A site that mixes exposed hydrophobic side chains, charged groups and open backbone poses a chemical problem: a binder has to cover the greasy patches while compensating the polar atoms for the water they lose. Here the site lay on the UPF0065 protein BP0148 from Bordetella pertussis, and the binder was an 80-residue minibinder.

Target sequence: DTFPSRPIRLIVPFGPGGITDLIARQAALGMAEKLGQPVIIENKPSAGHIVAMQTVAQATPDGYTILLGSNTGFTVAPHMYKNLPFRIDTLQPIAPINTAPTVLLARPDFPANNLTELIQYIKDNPGKLNYGSFGIGTSAHLGMEIMKSDLGLNIMHIPYRGDAQGLLALKAKEVDIAYITLFSAQARIRAGEFKALGVLQNDRLTAFPDIQTTVEVGSKNSGMPVWIAFFAPPGTPDAVMRKLESATRSASTAPAFVEFLHNNGVEPWNPSNQDLMRFIQDQLNRSGPIIQEIGLQPQ

Starting binder sequence: QDFDEFENFLDDFLRNIIKRIKKEGNPKDMKIYYAKKEGDSGKEYIVIIAGKYAYAIPVSEIPDELLKELFEVIKKMKKQ

The predicted pose of the binder on its target:
Amino acid sequence: DTFPSRPIRLIVPFGPGGITDLIARQAALGMAEKLGQPVIIENKPSAGHIVAMQTVAQATPDGYTILLGSNTGFTVAPHMYKNLPFRIDTLQPIAPINTAPTVLLARPDFPANNLTELIQYIKDNPGKLNYGSFGIGTSAHLGMEIMKSDLGLNIMHIPYRGDAQGLLALKAKEVDIAYITLFSAQARIRAGEFKALGVLQNDRLTAFPDIQTTVEVGSKNSGMPVWIAFFAPPGTPDAVMRKLESATRSASTAPAFVEFLHNNGVEPWNPSNQDLMRFIQDQLNRSGPIIQEIGLQPQ
Amino acid sequence: QDFDEFENFLDDFLRNIIKRIKKEGNPKDMKIYYAKKEGDSGKEYIVIIAGKYAYAIPVSEIPDELLKELFEVIKKMKKQ
């Protein structure tokens, strides 16, 4: 009943120094202020986020080991691997943190200026265009393949390993369009280096409200954001969960934290935990059929 | 500073393709071949057509060990 009486471990399935790691460290500082104990980051990157997910799924359910979770481990990995060493439905949500929007970029001289025009341009040039993504099985890949299926688009996928490679490819004309995170894209859009044709999500961006979403142009199931939330092991007591949630939401809604997110092209995300669970289940359900259809099914 | 720390399933996908070809020999729903694209610095790709979807994976994005295995399975498929 004295939770917390010692430091809390936050297991992060990303390497140190990236934006997700920085977000985790900022949230941890705010949580510590409220909880009166440090929240210590432990980076455990692995394929499918399996190591981080397993570490927390098997941890003592006392609130001292918690997880930074994302779409990769919760909505994609279950379809990519037959024998996960944990059950995702048993991890308990503490609170959401943020989304990382994905925008569709083109060079300024590209003939289309929005998704509506892009869709028509692809239909007029079937098989002649390429799109880049920041990786196989990512939200950009799955969301675009859903959109292609929904709208009957014939465009080749060229996968890269991240935003940097995708941006270079777009600049070098290796691809006609590329999905890039807003984190990497926002300054380039504002400078006119690239134009933004669309956003791969349900709701428009607050920072760029004139960019169409893929959902509003007729692809209802293509909204596939990168998202972050914190989770606790199965069986964590309700009293501990309430303290963790209160501290996390205090940190994630603080004005300085929200400003930090906006400065980095990520968006605050504060649904109820019930809405968060519903969202995760919906995303998991959307991912399965497309993963199977595009040949990514389990080995 | 770009957002480069995505989880990416490219290696697992390629391993699955290689395993499938080794197990099935020459799957009828799959074509896999090397291509060199003209007019853009001679960029090289492994093209995989599986069902309704097609991938043009830059050779530069493929680890050397997987690339070697891909060329081995492509070579064996051509002999059939």

Every judgment of binding below came from scoring the interface of a predicted structure, so neither structures nor outcomes were measured.

At the start, the binder's first helix lay against target residues including Met80, Tyr81 and Ile136, while its third strand ran alongside target Met156 to Pro159. A script made each variant from the parent sequence, meaning the best design up to that point.

## Variant 1

Q1E, E7K and K19Y altered the binder's N-terminus and first helix. Glu7 had rested on target Ala47, His49 and Thr72, while Gln1 and Lys19 only grazed target Phe183 and Gln299, respectively. Predicted affinity was lower, and the parent sequence was kept. Glu1 and Tyr19 settled onto those same partners, but Lys7 merely brushed target Arg161. The charge reversal was a plausible cause, though it was not tested alone.

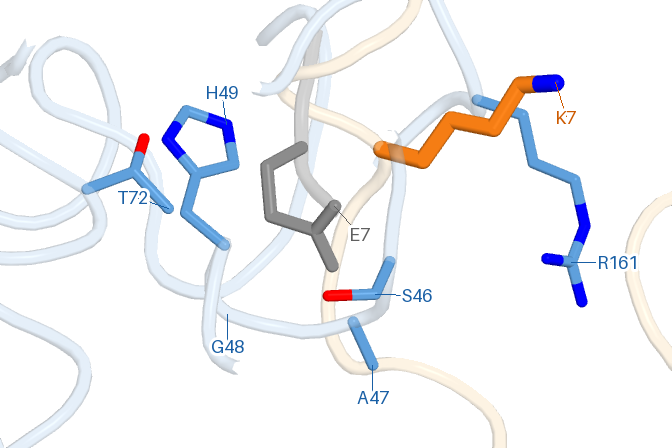
E7K with target Ala47, His49, Thr72 and Arg161; the old side chain is gray, the new one orange and the target residues blue. Throughout, dashed lines are the polar contacts of just the one model drawn; the text goes by what most predictions agree on, which may be fewer bonds.

## Variant 2

Next came D2E, F9W and L10I. Helix residue Phe9 had nestled among target residues including Val76, Met80 and Tyr81, Leu10 had touched target Ile136, and Asp2 had made only glancing contacts. The variant matched the parent sequence in silico and was set aside. Trp9 reached target Leu296 but left Val76, and Ile10 added target Pro159 and Arg161. Gains and losses may have cancelled.

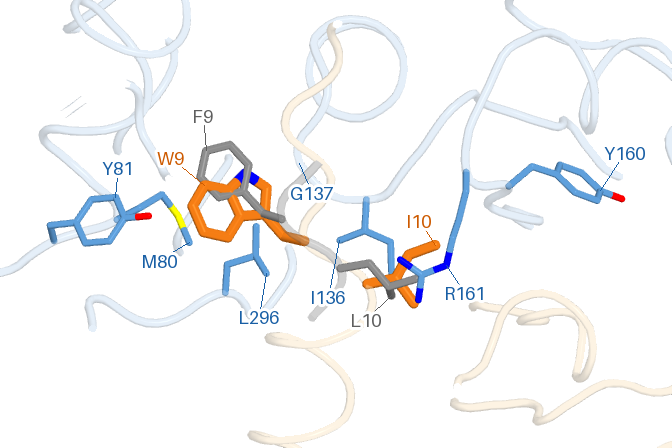
F9W and L10I with target Met80, Tyr81, Ile136, Arg161 and Leu296.

## Variant 3

D4E and D40T replaced two aspartates with no lasting target contact, and I57L changed a strand residue lying on target Pro159. Predicted affinity hardly moved, so none was retained. The longer Glu4 hydrogen-bonded to target Ile19 and Thr20, Thr40 met target Glu174, and Leu57 stayed on the proline. Binder Asp11 lost its salt bridge to target Arg161, perhaps offsetting the additions.

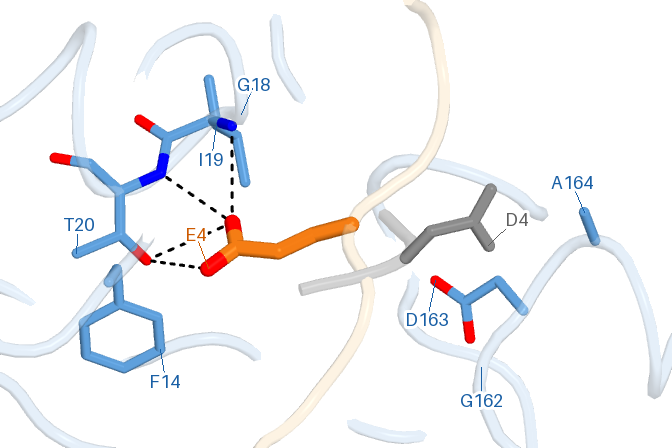
D4E with target Phe14, Ile19 and Thr20.

## Variant 4

D4E returned alongside D12L and Y53P. Helix residue Asp12 had hydrogen-bonded to target Tyr81, and strand residue Tyr53 had contacted target Glu145, Glu293 and Ile294. The computed result was roughly a tie, leaving the parent sequence in place. Glu4 again bonded to target Ile19 and Thr20, and Leu12 covered target Met80 and Tyr81. Pro53 kept only target Ile294, so losses along the strand may have balanced gains on the helix.

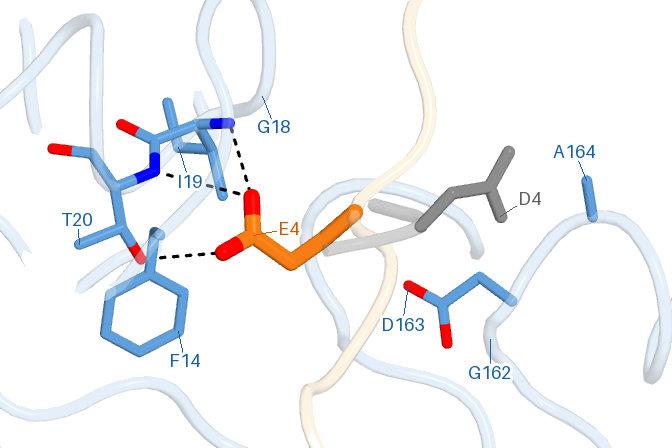
D4E with target Gly18, Ile19, Thr20 and Asp163.

## Variant 5

This variant combined E7T, K37N and E61W. Glu7 had lain against target Ala47, His49 and Thr72, Lys37 had skimmed target Asn130, and loop residue Glu61 had hydrogen-bonded with target Arg161. It underperformed badly in silico and was dropped. Thr7 touched target Phe14 instead, Asn37 had no lasting partner, and Trp61 lay on target Tyr160 and Arg161 without the hydrogen bonds. Losing either glutamate could have been responsible.

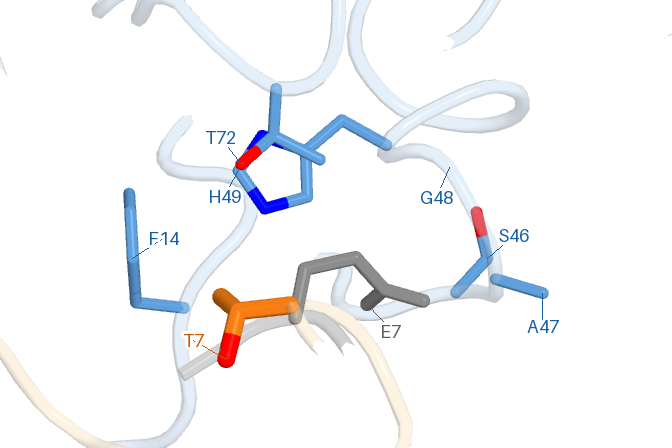
E7T with target Phe14, Ala47, His49 and Thr72.

## Variant 6

Y53H and E61Y flanked the binder's strand contacts. Tyr53 had touched target Glu145 and hydrogen-bonded to target Glu293, while Glu61 had engaged target Tyr160 and Arg161. The pair outperformed the starting design in silico and gave the new parent sequence.

His53 hydrogen-bonded to both target glutamates, and Tyr61 lay against target Tyr160 and Arg161. With two ring nitrogens, histidine plausibly suited this acidic patch better than tyrosine with its single hydroxyl, although the credit could not be divided between the substitutions.

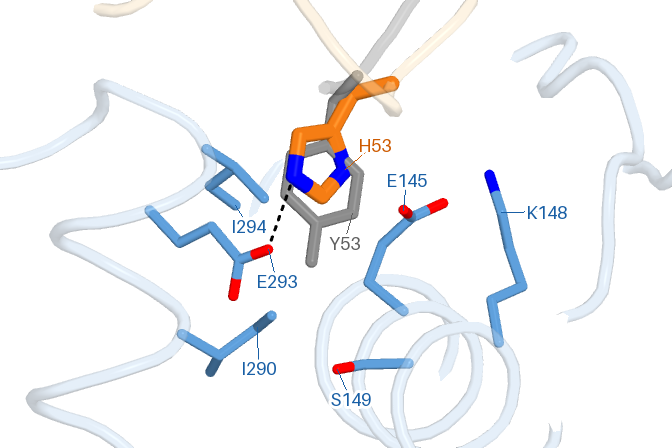
Y53H with target Glu145, Glu293 and Ile294.

## Variant 7

E5K reversed the charge of a helix residue resting on target Phe14, and S60D changed a loop residue with no regular partner. Predicted affinity stayed about level, and neither was adopted. Lys5 made no lasting contact and Asp60 only grazed target Arg161, suggesting that both positions were peripheral.

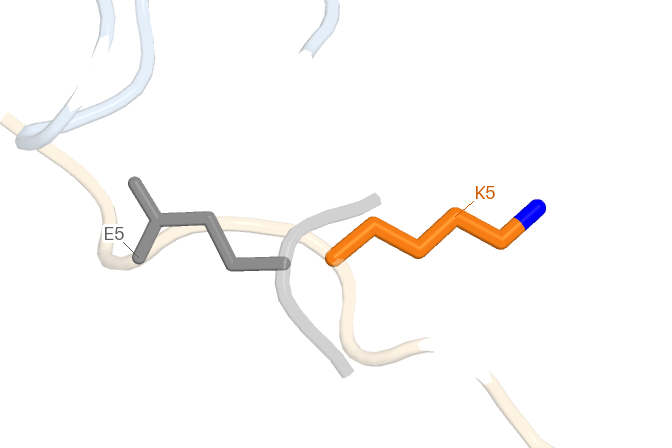
E5K, with the old binder overlaid on the new pose and no target residue near enough to draw.

## Variant 8

Q1S, N8E and D12I followed. Asn8 had sat against target Gly135 and Ile136, whereas Gln1 had only brushed target Phe183 and Ser184, and Asp12 target Met80. Predicted affinity was higher, and all three joined Y53H and E61Y in the parent sequence.

The binder shifted on the target. Ile12 lay against target Met80 and Tyr81, Glu8 met target Ala47, and Ser1 remained marginal. The unchanged binder Phe6 gained target Gly135, Pro159 and Tyr160. A nonpolar side chain probably suited the methionine and tyrosine, but leucine there had brought no net gain in variant 4, so the shift may also have mattered.

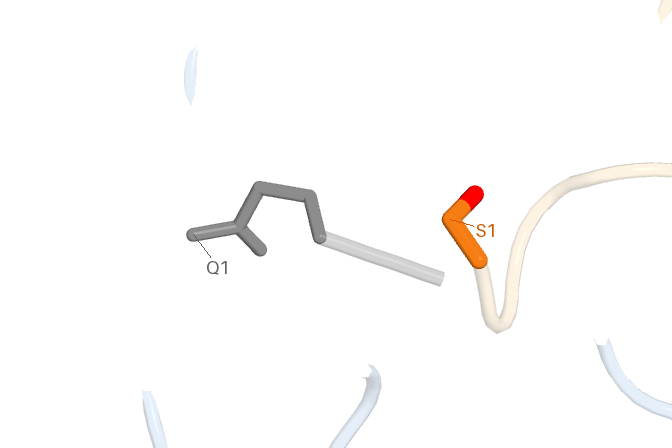
Q1S, with the old binder overlaid on the new pose and no target residue within drawing range.

## Variant 9

F13I shrank a helix residue touching target Ile136 and Leu296, and A54F enlarged a strand residue on target Met156. Predicted affinity was far lower, and both were discarded. Ile13 kept the same partners and Phe54 added target Asn154, yet binder Tyr55 lost its contact with target Ile136 and its hydrogen bond to target His141. Poorer filling at binder position 13 or crowding at 54 might have disturbed the fit.

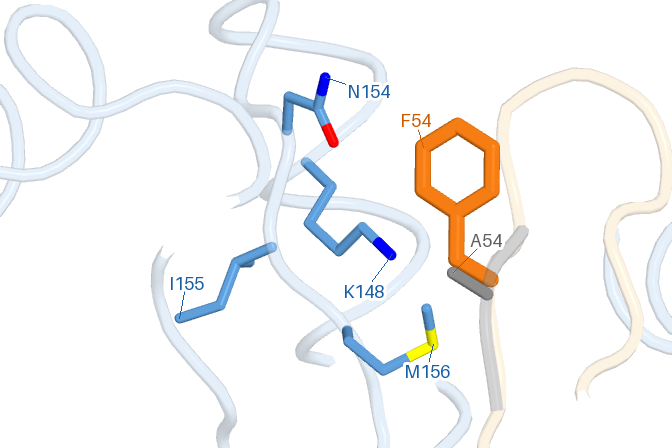
A54F with target Lys148, Asn154, Ile155 and Met156.

## Variant 10

D2E, F13M and K76E were made together. Asp2 now hydrogen-bonded to target Thr20, Phe13 covered target Ile136 and Leu296, and Lys76, in the second helix, had no lasting contact. This variant underperformed in silico and was not kept. Glu2 lost the hydrogen bonds, Met13 retained both partners, and Glu76 stayed unengaged. Since D2E had been tolerated before, losing the rigid aromatic ring seemed the likelier cause.

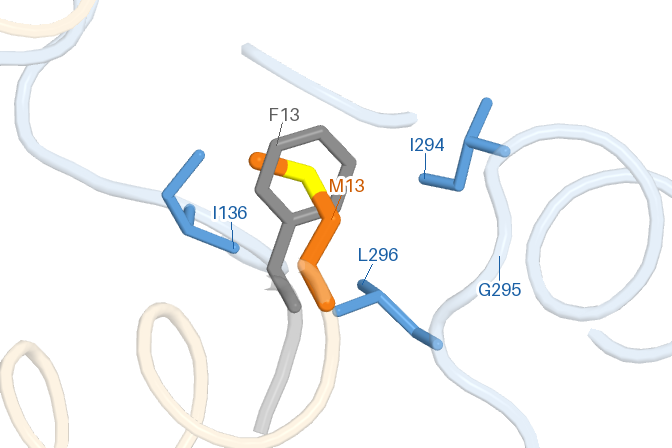
F13M with target Ile136, Ile294, Gly295 and Leu296.

## Variant 11

Here D2E was joined by E5D and A56L. Asp2 had bonded to target Thr20, Glu5 had touched target Ala47 and Thr72, and Ala56 had lain on target Met156 and Ile158. No clear difference emerged in silico, so the parent sequence stood. Glu2 held its hydrogen bonds this time, Asp5 found the backbone of target Gly48, and Leu56 preserved the backbone pairing with target His157. That strand position apparently had room to spare.

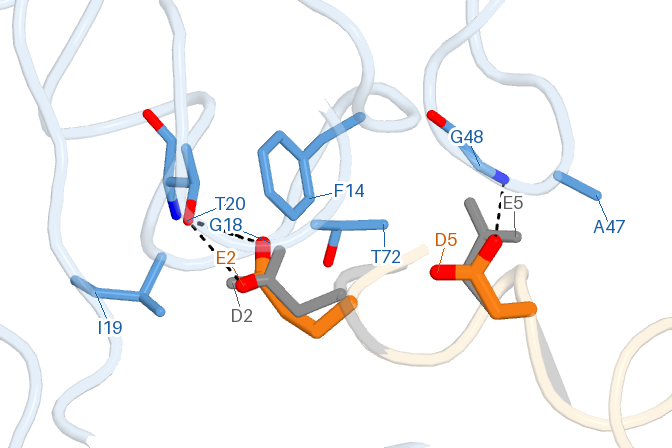
D2E and E5D with target Phe14, Thr20, Ala47, Gly48 and Thr72.

## Variant 12

F6L, F9W and K19H all fell in the first helix. Phe6 had spanned target Gly135 and Pro159 to Arg161, Phe9 had contacted the patch around target Tyr81, and Lys19 had touched target Gln299. Predicted affinity fell, and the set was rejected. Leu6 reached only target Phe134, Trp9 lost target Tyr81, and His19 kept its partner. F9W had been tolerated in the earlier pose, which pointed tentatively to F6L.

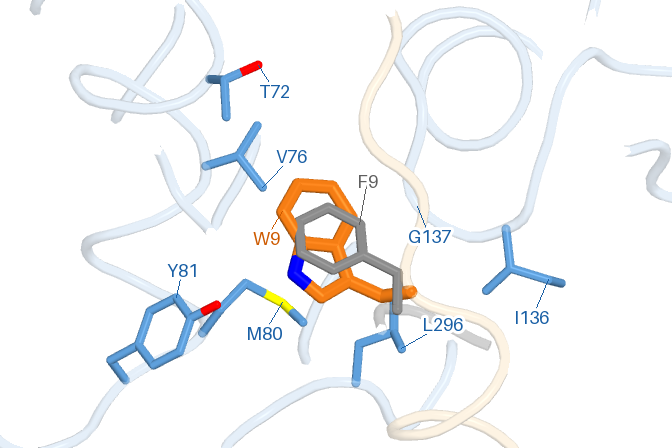
F9W with target Val76, Met80, Tyr81 and Ile136.

## Variant 13

The same helix received E5Y, E7Q and I12P. Glu5 had touched target Ala47 and Thr72, Glu7 now formed a salt bridge with target Arg161, and Ile12 covered target Met80 and Tyr81. In silico the variant underperformed, and it went no further. Tyr5 and Pro12 had no lasting contacts, and neutral Gln7 could not make the salt bridge. Proline, lacking a backbone NH, may also have strained the helix.

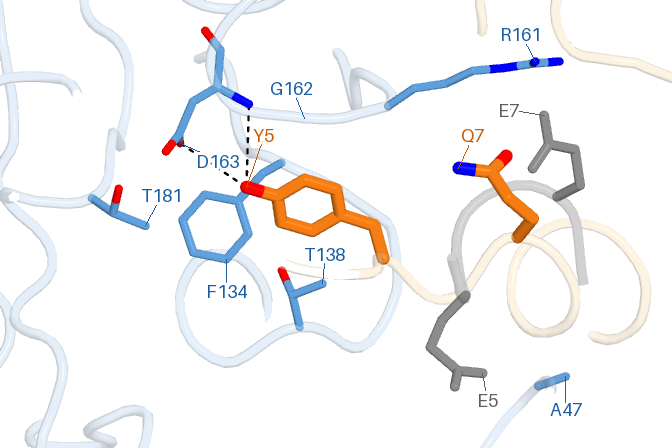
E5Y and E7Q with target Ala47, Phe134 and Arg161.

## Variant 14

F3M, F13N and N16D changed three contact residues. Phe3 had rested on target Phe134, Gly162 and Asp163, and Phe13 on target Ile136 and Leu296. Asn16 had hydrogen-bonded to the backbone of target Gly295 and Gln297. Predicted affinity dropped steeply, and the parent sequence remained. The binder could not be placed reliably, so no new contacts could be read. Removing two aromatic rings and a hydrogen-bond donor may have left too little anchorage.

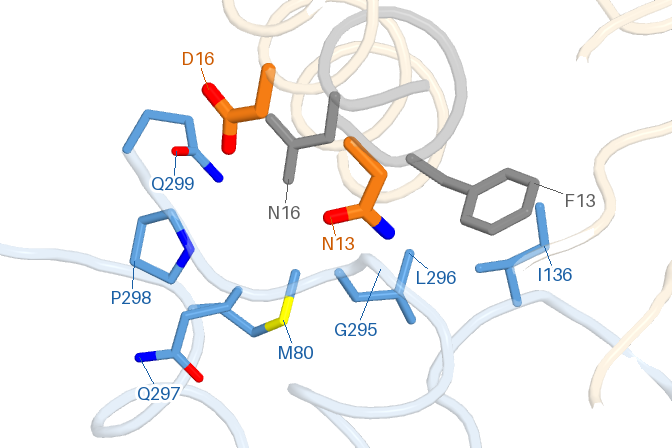
F13N and N16D with target Ile136, Gly295, Leu296 and Gln297.

## Variant 15

F6I and Y61Q replaced two aromatic residues that had both touched target Tyr160 and Arg161. The pair underperformed in silico and was abandoned. Gln61 kept both partners and bonded to the backbone of target Pro159, but Ile6 moved to target Phe134 and Thr138. This echoed Leu6, hinting that a smaller aliphatic side chain could not cover the same surface as the ring.

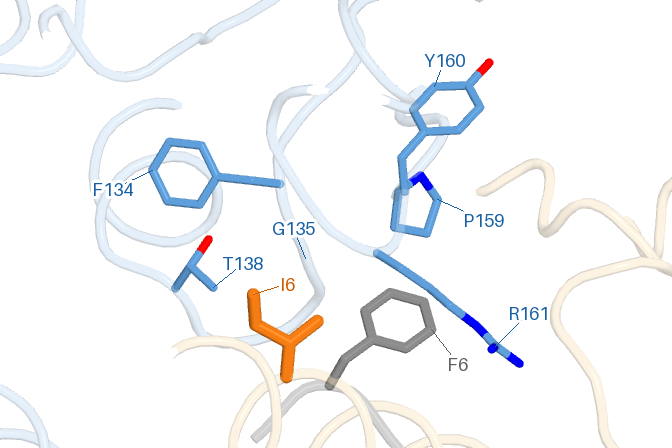
F6I with target Phe134, Thr138, Pro159, Tyr160 and Arg161.

## Variant 16

Y55T and A56L changed neighbors on the third strand. Tyr55 had touched target Ile136 and His157 and hydrogen-bonded to target His141, while Ala56 had lain on target Met156 and Ile158. Predicted affinity was essentially unchanged, and neither was carried forward. Thr55 contacted target His157 and Pro159, and Leu56 maintained the backbone pairing, which may have mattered more than these side chains. Binder Tyr61 lost its hydrogen bond to target Arg161, as it had in several weaker-scoring variants, so that loss alone was unlikely to explain them.

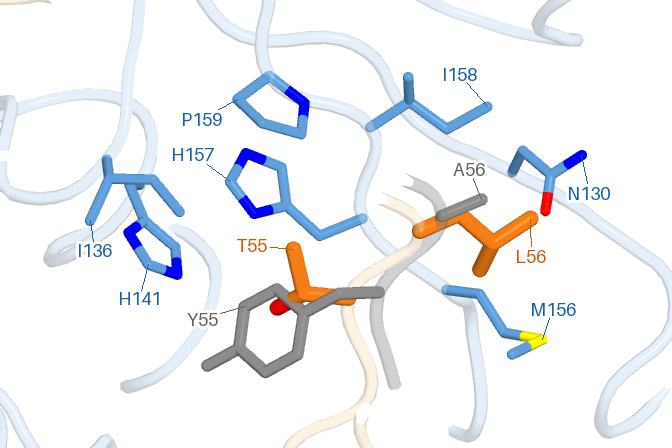
Y55T and A56L with target Ile136, His141, Met156, His157 and Pro159.

## What the predictions favored

The best design was variant 8, carrying Q1S, N8E, D12I, Y53H and E61Y. It far outperformed the start in silico, and its interface was predicted with confidence.

Final binder sequence: SDFDEFEEFLDIFLRNIIKRIKKEGNPKDMKIYYAKKEGDSGKEYIVIIAGKHAYAIPVSYIPDELLKELFEVIKKMKKQ

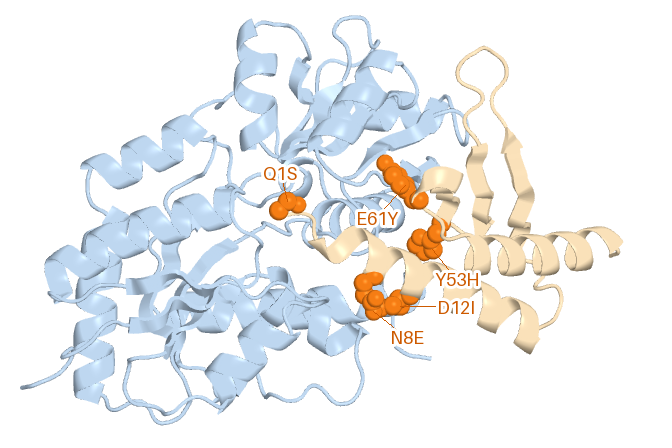
The final complex, with the target pale blue, the binder pale orange and side chains that differ from the start as orange spheres.

Because substitutions always came in groups, preferences at single positions remained inferences. On the binder's first helix, the predictions favored a hydrophobic face: Phe6 against target Pro159 to Arg161, Phe9 and Ile12 against target Met80 and Tyr81, and Phe13 against target Ile136 and Leu296. Polar contacts bordered it, with acidic Glu7 pairing with target Arg161 and the Asn16 amide bonding to target backbone.

On the third strand, the favored design paired the backbone of Ala54 and Ala56 with target His157, set His53 against target Glu145 and Glu293, and placed Tyr61 in the following loop against target Tyr160 and Arg161. Binder positions 2, 5, 55 and 56 tolerated some change, and extra hydrogen bonds from position 4 brought no net predicted gain.

The predictions disfavored variants that removed the aromatic ring at binder position 6 or 13, gave up the negative charge at 7, put proline at 12, or introduced phenylalanine at 54 or tryptophan at 61.